Scientist: The target is an S-protein homolog from Linum: MAAVHKNLLPAVVLATALIVMAHPSTQKTIQITNKLSSKILIVHCGCQHVDLGGRTVEIDANYEWSFVPDTFGWSVFRCNLTVEDKRLSLVTFDKAKYHKELNFNYWVVYDDGVYGTDSIGIGERFIGGWK

The starting binder is a nanobody, numbered sequentially along the chain shown: QVQLQESGGGLVQAGGSLRLSCTTSGLTNLNYVLSWFRQAPGEEREFVGAIASSNGRTDYADSVKGRFTISRDNAKNTFYLQMNSLKTEDTAVYYCAALVIRTSGSIVLSAYWGQGTQVTVSS

Computed backbone of the complex, before any changes:
């Protein structure tokens, strides 16, 4: 059951804004959520010269990481998603597109593929299907 | 707190060799990637090479492969950039950097930089 309260958005936004405003650097969080009907998701993400490692993601669970985009010269995070013998390669962050195009923070995996959004369950856009 | 200090820069003739050191503190029991970057005047900072703490794997920029080697001495909390067959194009300020990967809960990546050391390769 989604725990999102209908009037939580302003309060959550205010609390998030206070945390961001108190921090001297802008931190970005990228999240992948498993919304498959019945399967475990395997996620393996990294960027140039950094391997975050493989992770199993249970149904309704999240995999996420945080970083400050401007501090290490990294431009692209890429994830390999695996469900049984199906796979999908996904760019989950691209510094070149971060301020100029849609660049979703949240990625949701359904049975037909992966969707992107800036908010869980709001305005999801289909990104790609299994191969 | 993570701190990095480079040393070993200087003037060297083309074809020569030089070894840079990066002394680290605050990395005990952390998962991290140690990297060398360089910046020539008027250019952007350029990746040189990296070594991962977890498995010791190295990776290098194409422009330095076969000439530069990264190594580590864990007892001294120091990692090195051995630069051989130096070219005038290798002239730059060299920076040591650490990317710390924290996984207790959400994964958080934090970058730490040294102050840089000048390498000048004369013809």
């Amino acid at each position: 059951m989604a725990a999102v309260h209908k009037n939580l958005l302003p309060a959550v936004v205010l609390a998030t804004a206070l945390i961001v405003m108190a921090h001297p650097s802008t931190q970005k969080t990228i999240q992948i959520t498993n919304k498959l009907s019945s399967k475990i998701l395997i996620v393996h993400c990294g960027c140039q010269h950094v391997d975050l490692g493989g992770r199993t993601v249970e149904i309704d669970a999240n995999y996420e990481w945080s970083f400050v985009p401007d501090t290490f010269g990294w431009s692209v995070f890429r994830c390999n998603l695996t469900v049984e013998d199906k796979r999908l390669s996904l760019v989950t962050f691209d510094k070149a597109k971060y301020h100029k195009e849609l660049n979703f923070n949240y990625w949701v995996v359904y049975d037909d593929g992966v969707y992107g959004t800036d908010s869980i369950g709001i305005g999801e856009r289909f990104i790609g299907g299994w191969k | 707190q993570v701190q990095l200090q480079e040393s070993g820069g200087g003037l060297v003739q083309a074809g020569g060799s030089l070894r840079l050191s990066c002394t680290t503190s605050g990395l005990t029991n952390l998962n991290y990637v140690l990297s060398w970057f360089r910046q020539a005047p008027g250019e952007e900072r350029e990746f040189v090479g990296a070594i991962a703490s977890s498995n010791g794997r190295t990776d290098y920029a194409d422009s330095v492969k076969g000439r530069f080697t990264i190594s580590r001495d864990n007892a001294k909390n120091t990692f090195y950039l051995q630069m051989n067959s130096l070219k005038t194009e290798d002239t730059a300020v060299y920076y040591c950097a650490a990317l710390v990967i924290r996984t207790s809960g959400s994964i958080v990546l934090s970058a730490y930089w040294g102050q840089g050391t000048q390498v000048t390769v004369s013809s």

Where do they meet?

Colleague: The binder's CDR3 loop pairs with a target strand, Ile107 and Leu109 making backbone hydrogen bonds to the target's Glu64 and Ser66. Other binder residues, some from the framework, cover two target loops, one carrying His49 and Val50, the other Phe72 and Trp74. All structures and binding effects here are computed, and none has been tested experimentally.

Scientist: Let's call the best design so far the parent sequence, and compare each variant with it. What does the binder edit Ser106→Gly do?

Colleague: The predicted effect is neutral, so the parent sequence stays. This CDR3 serine hydrogen-bonds to target Glu64, whereas glycine has no steady contact. Binder Asp59 also lets go of target His49, suggesting that neither bond is essential.

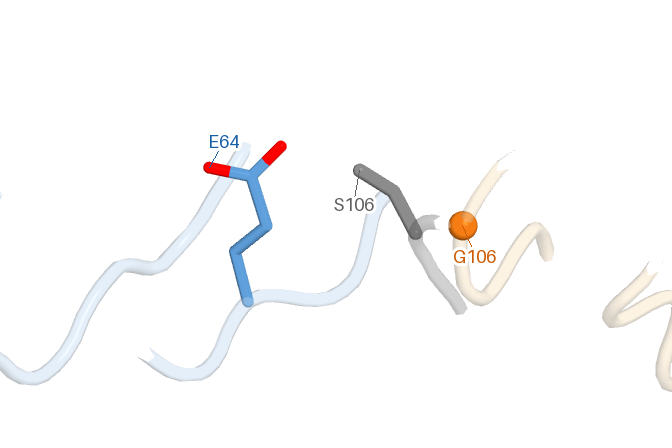
Ser106→Gly beside target Glu64, with the old side chain gray, the new one orange and the target blue. Only one of the repeated predictions is pictured each time, with dashes for its possible hydrogen bonds; the text goes by what most predictions agree on, which may be fewer bonds.

Scientist: What about Ser35→Thr in CDR1, with Ala98→Gly, Leu99→Ile and Ile107→Val in CDR3?

Colleague: Together their predicted effect is negative. In the parent sequence, Ser35 and Ala98 only graze target Phe72, Leu99 rests on both target loops, and Ile107 lies against target Tyr63 and Trp65. The variant cannot be placed reliably, and no single edit can be blamed.

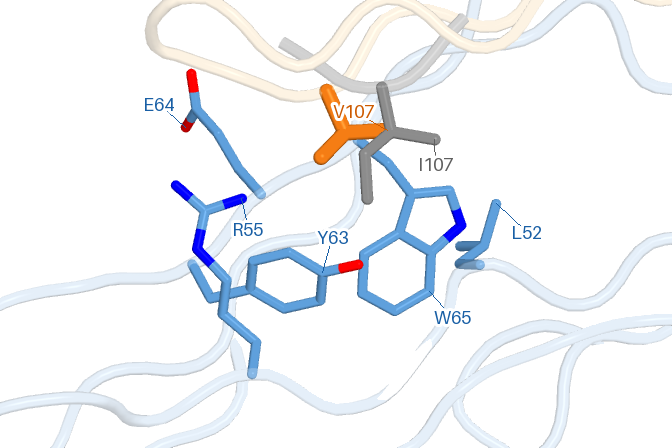
Ile107→Val near target Leu52, Tyr63 and Trp65.

Scientist: And Thr103→Trp, Ser106→Arg, Ile107→Thr and Leu109→Met, all in CDR3?

Colleague: The prediction is negative, with no dependable pose. Thr103 only brushes target Arg55, but Leu109 nestles among target Leu52, Phe67 and Phe77. Altering that leucine while making position 107 more polar may disturb hydrophobic packing, though the four edits are not separated.

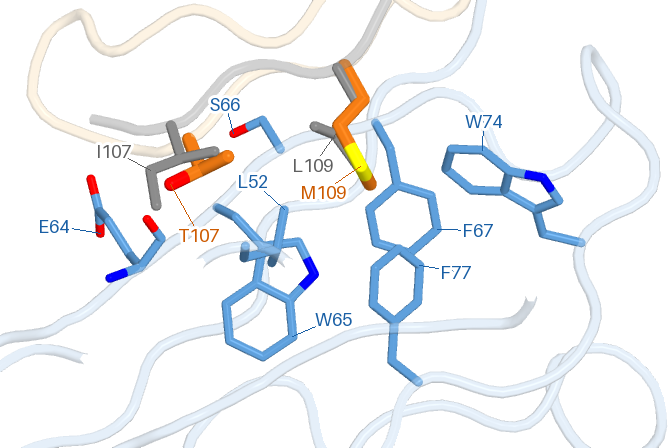
Leu109→Met and Ile107→Thr laid onto the parent sequence's pose, near target Leu52, Trp65, Phe67 and Phe77.

Scientist: What does Leu109→Gly do alone?

Colleague: It has a negative predicted effect, and the binder's placement becomes uncertain. Glycine offers no side chain to target Leu52, Phe67 and Phe77, and its flexibility may loosen the backbone pairing with target Ser66.

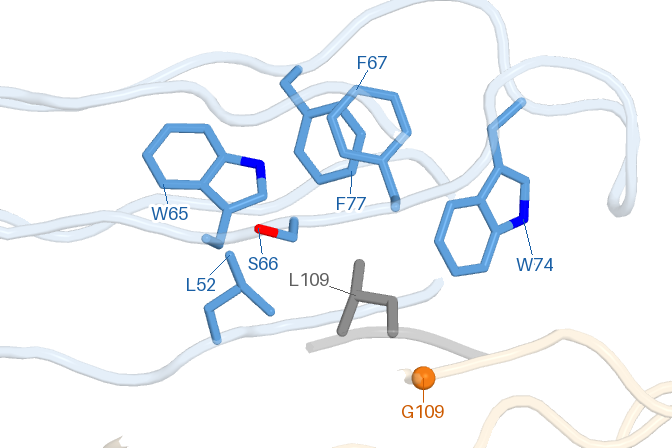
Leu109→Gly laid onto the parent sequence's pose, near target Leu52, Ser66, Phe67 and Phe77.

Scientist: Suppose we combine Val33→Met, Leu99→Met, Ile101→Leu and Val108→Ser.

Colleague: That comes out negative in the prediction. Val33 in CDR1 lightly touches target His49 and Val50, Leu99 and Ile101 press on that same valine, and Val108 skims target Gln27 and Ser66. Without a trustworthy pose for the variant, the cause stays open.

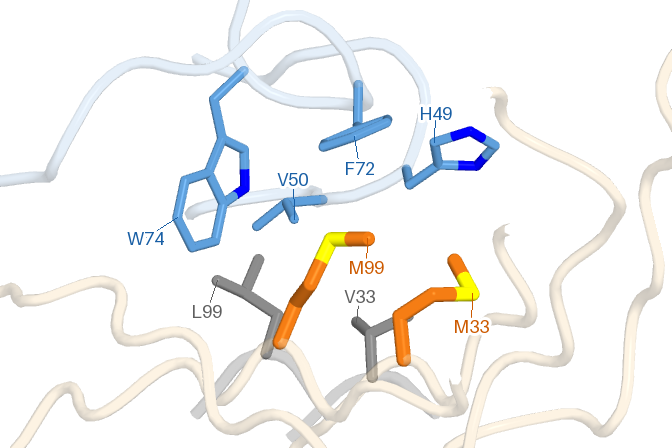
Leu99→Met and Val33→Met near target His49, Val50, Phe72 and Trp74.

Scientist: How does Ser106→Arg fare by itself?

Colleague: Its predicted effect is neutral, so we still have the starting sequence. Arginine lies against target Glu64 but loses serine's hydrogen bond, and the opposite charges form no salt bridge.

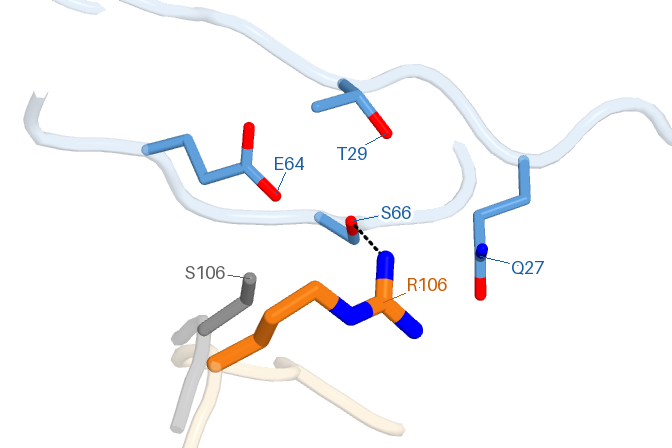
Ser106→Arg near target Gln27, Thr29, Glu64 and Ser66.

Scientist: And Leu99→Ala?

Colleague: The predicted effect is positive, and Ala99 enters the parent sequence. Leucine touches target Val50, Phe72 and Trp74, while alanine keeps only the two aromatic residues. Space may be tight here, with a methyl group letting those rings settle more comfortably.

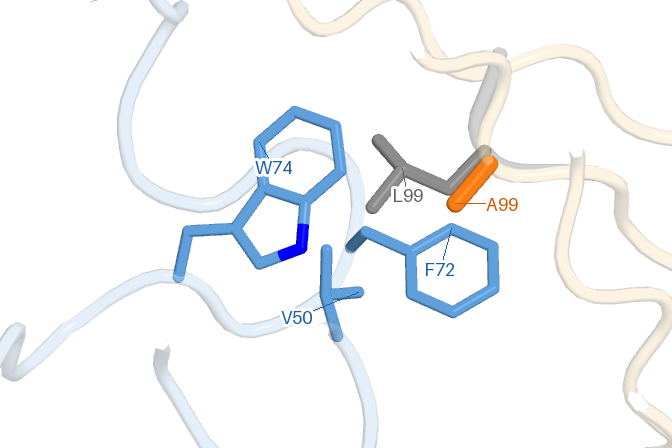
Leu99→Ala near target Val50, Phe72 and Trp74.

Scientist: What happens with Leu109→Trp?

Colleague: The predicted effect is strongly negative. Leucine now fits among target Leu52, Phe67, Trp74 and Phe77, whereas tryptophan yields no reliable pose. Its double ring is probably too bulky for that pocket, despite being hydrophobic.

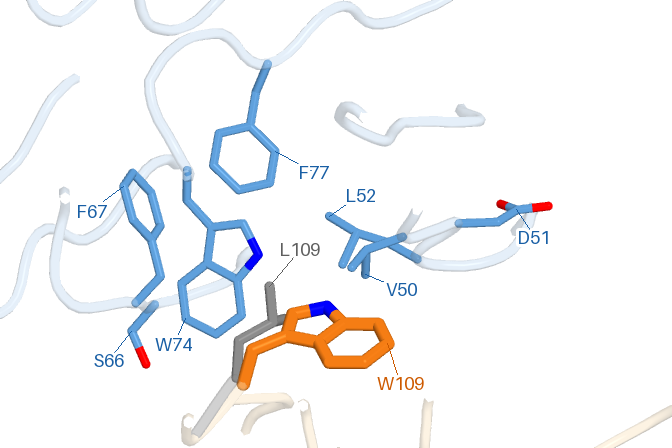
Leu109→Trp laid onto the parent sequence's pose, near target Leu52, Phe67, Trp74 and Phe77.

Scientist: And Ile107→Trp?

Colleague: This prediction is also strongly negative. Isoleucine meets target Leu52, Arg55, Tyr63 and Trp65 while its backbone pairs with the target strand. The variant has no convincing placement, perhaps because so large a ring cannot fit with the strands in register.

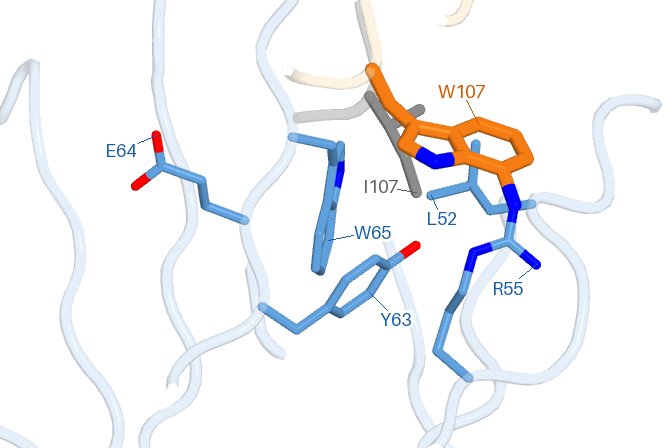
Ile107→Trp near target Leu52, Arg55, Tyr63 and Trp65.

Scientist: What about Asn31→Arg, in CDR1?

Colleague: It has a positive predicted effect and is carried forward. Asparagine has no lasting contact, while arginine hydrogen-bonds to the backbone of target Asp51. The longer side chain probably brings a hydrogen-bond donor within reach of that loop.

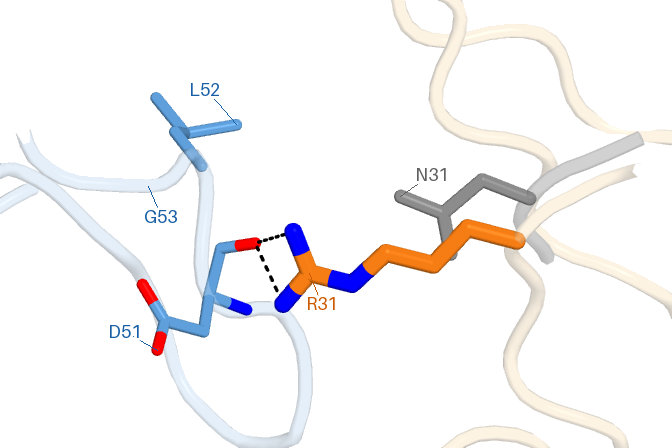
Asn31→Arg near target Asp51, Leu52 and Gly53.

Scientist: Take Ala99→Leu, Thr103→Asp, Val108→Thr and Ser110→Lys together.

Colleague: The combined prediction is negative, so none is kept. Asp103 replaces a backbone hydrogen bond to target Arg55 with a salt bridge, Thr108 stays marginal, and Lys110 loses a faint touch on target Trp74. Leu99 gains target Val50 but leaves Phe72, as do binder Ser35 and Ala97. Crowding by leucine plausibly outweighs the salt bridge, given the earlier result at position 99.

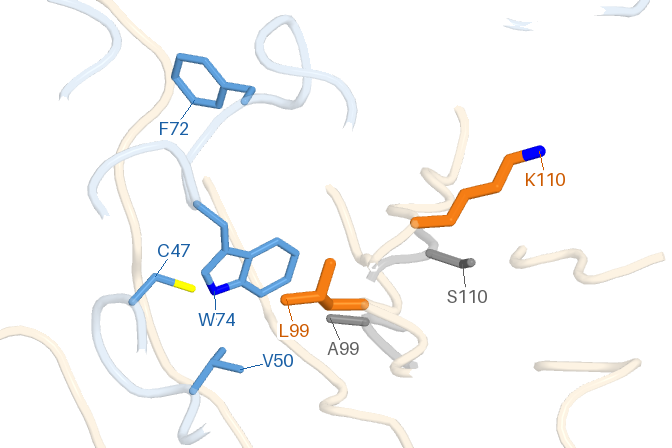
Ala99→Leu and Ser110→Lys near target Val50, Phe72 and Trp74.

Scientist: And Arg57→Lys in CDR2, with Arg102→Tyr, Thr103→Asp and Ser110→Glu in CDR3?

Colleague: Their predicted effect is positive, and all four join the parent sequence. Asp103 again pairs with the positive charge of target Arg55, and binder Arg31 gains a hydrogen bond to the backbone of target Leu52. Positions 57 and 102 have no steady contact before or after, and position 110 still just grazes target Trp74. The salt bridge may contribute, but no variant isolates it.

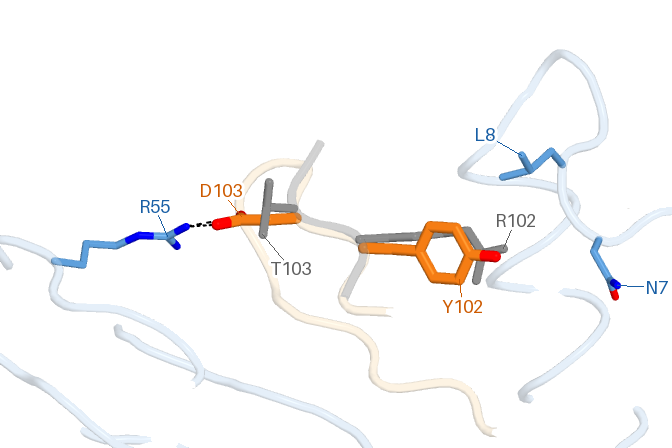
Thr103→Asp and Arg102→Tyr near target Asn7, Leu8 and Arg55, with the old binder laid onto the new pose.

Scientist: What does Leu109→Ser do?

Colleague: Its predicted effect is strongly negative, leaving no dependable pose. A small polar side chain presumably cannot replace leucine in the target's hydrophobic pocket. Alongside glycine and tryptophan, this suggests that both size and nonpolar character matter.

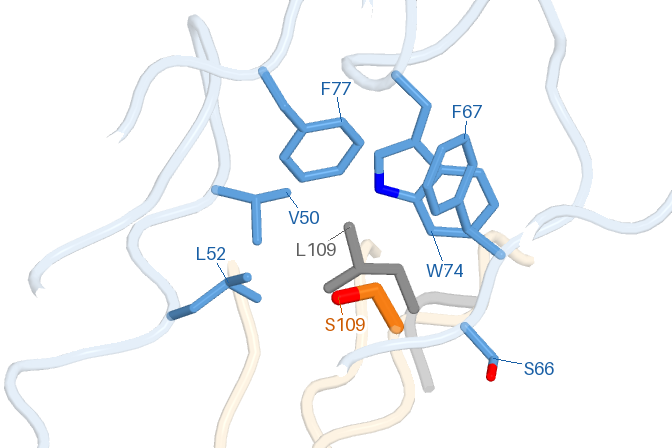
Leu109→Ser near target Leu52, Phe67, Trp74 and Phe77.

Scientist: How about Ile107→Arg?

Colleague: The prediction is strongly negative. Arginine keeps the packing against target Leu52, Tyr63 and Trp65, even adding hydrogen bonds to Tyr63 and the Leu52 backbone. But the pose shifts, backbone pairing with target Glu64 disappears, and the new charge sits near target Arg55. Repulsion and lost pairing probably cost more than the new bonds return.

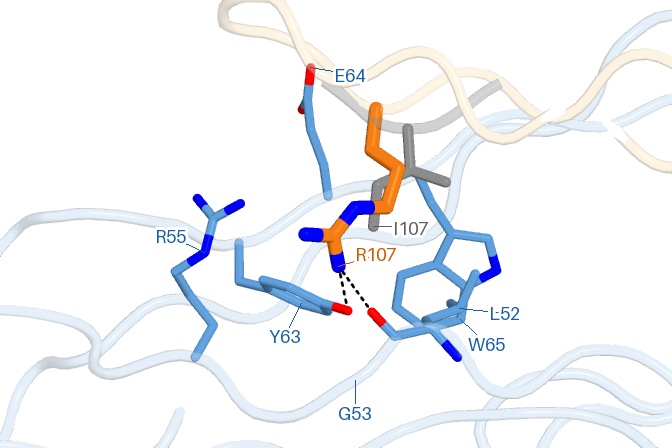
Ile107→Arg near target Leu52, Arg55, Tyr63, Glu64 and Trp65.

Scientist: And Ala99→Val?

Colleague: The predicted effect is neutral, and alanine stays. Valine also touches target Phe72 and Trp74, but the binder moves, its Ser35 and Phe37 trading the first ring for the second. The site seems able to absorb a little extra bulk by rearranging.

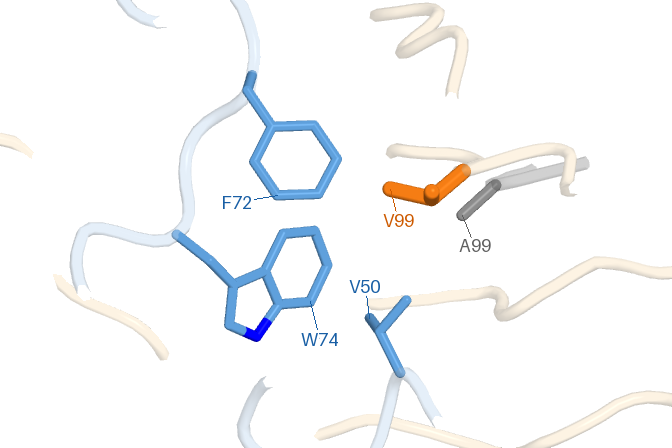
Ala99→Val near target Val50, Phe72 and Trp74.

Scientist: What happens with Ser35→Leu?

Colleague: That is neutral in the prediction too, and is not kept. Leucine retains serine's contact with target Phe72 and adds His49. The contacts don't explain why the extra packing brings no gain.

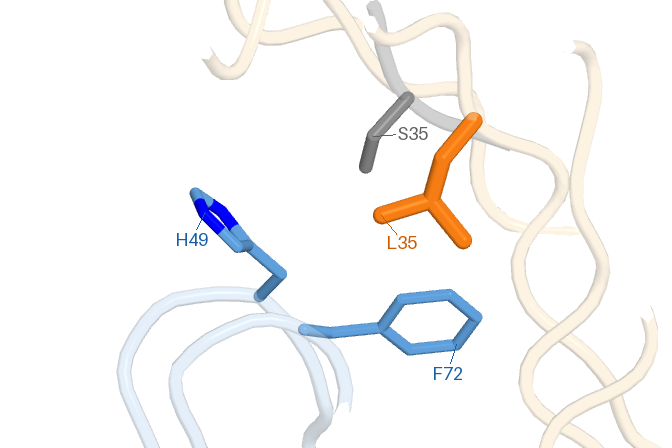
Ser35→Leu near target His49 and Phe72.

Scientist: Consider Arg31→Leu, Tyr102→Phe, Gly105→Asp and Glu110→Tyr.

Colleague: Their predicted effect is strongly negative. Position 31 loses its hydrogen bond to the target's Leu52 backbone, position 105 its backbone bond to target Arg55, and binder Ser106 its bond to target Glu64. Positions 102 and 110 still make little or no contact. The lost bonds may add up, though each edit's share is unknown.

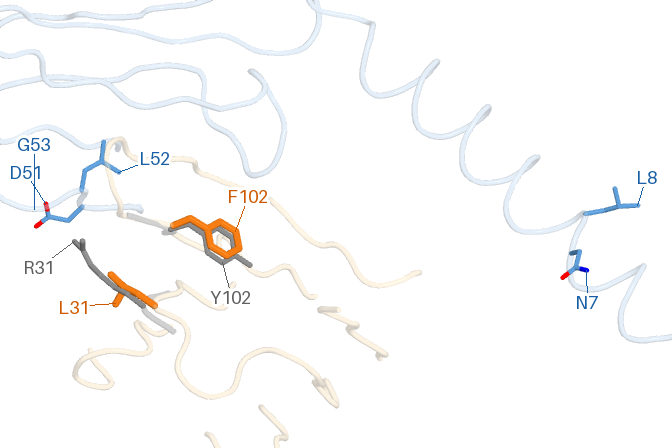
Arg31→Leu and Tyr102→Phe near target Asn7, Leu8, Asp51 and Leu52.

Scientist: What about Thr28→Ala, Lys57→Arg, Ala99→Leu and Glu110→Lys?

Colleague: The predicted effect is negative, so the parent sequence stands. Position 28 in CDR1 and position 57 have no steady contact either way, and Lys110 loses a light touch on target Trp74. Leu99 reaches target Val50 again, the pose shifts, and binder Ala111 leaves target Thr71. This fits crowding at position 99, though both variants restoring leucine also carry Lys110.

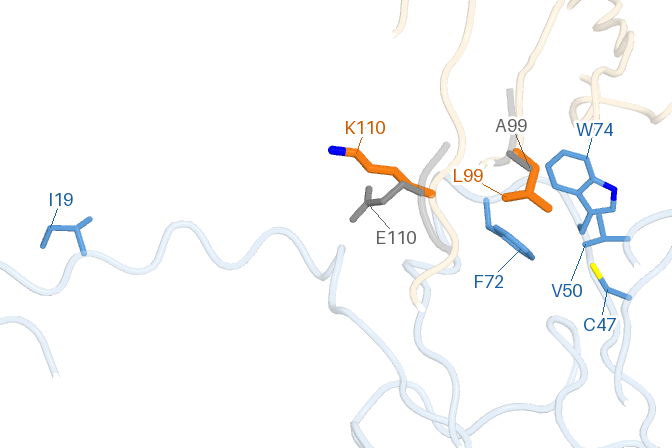
Ala99→Leu and Glu110→Lys near target Val50, Phe72 and Trp74.

Scientist: Which design comes out best overall?

Colleague: The one carrying Asn31→Arg, Arg57→Lys, Leu99→Ala, Arg102→Tyr, Thr103→Asp and Ser110→Glu: QVQLQESGGGLVQAGGSLRLSCTTSGLTNLRYVLSWFRQAPGEEREFVGAIASSNGKTDYADSVKGRFTISRDNAKNTFYLQMNSLKTEDTAVYYCAAAVIYDSGSIVLEAYWGQGTQVTVSS

Against the start, the predicted effect is strongly positive, although confidence in the modelled interface is only moderate.

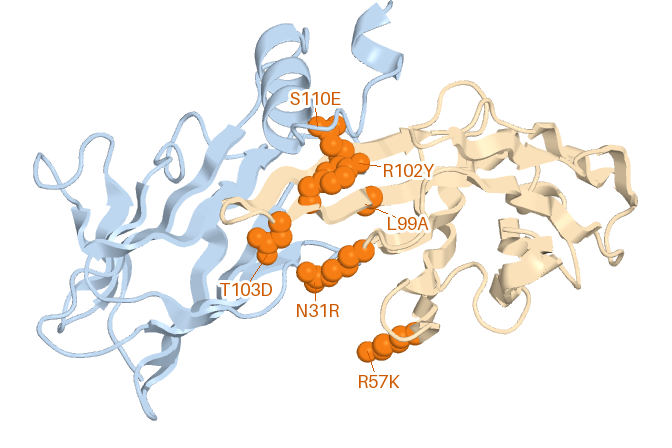
The whole final complex, with the target pale blue, the binder pale orange and side chains that differ from the start as orange spheres.

Scientist: So what does this target want from a binder?

Colleague: The predictions favor a CDR3 backbone paired with target Glu64 and Ser66, anchored by medium-sized hydrophobic side chains: Ile107 against target Tyr63 and Trp65, and Leu109 among target Leu52, Phe67, Trp74 and Phe77. They favor a small residue at binder position 99, alanine or valine, beside target Phe72 and Trp74, and an arginine at 31 reaching the target's loop backbone. Asp103 opposite target Arg55 is supported only as part of a group, while binder positions 35 and 106 tolerate the single edits tried. The predictions argue against leucine at 99, tryptophan at either anchor, glycine or serine at 109, and arginine at 107.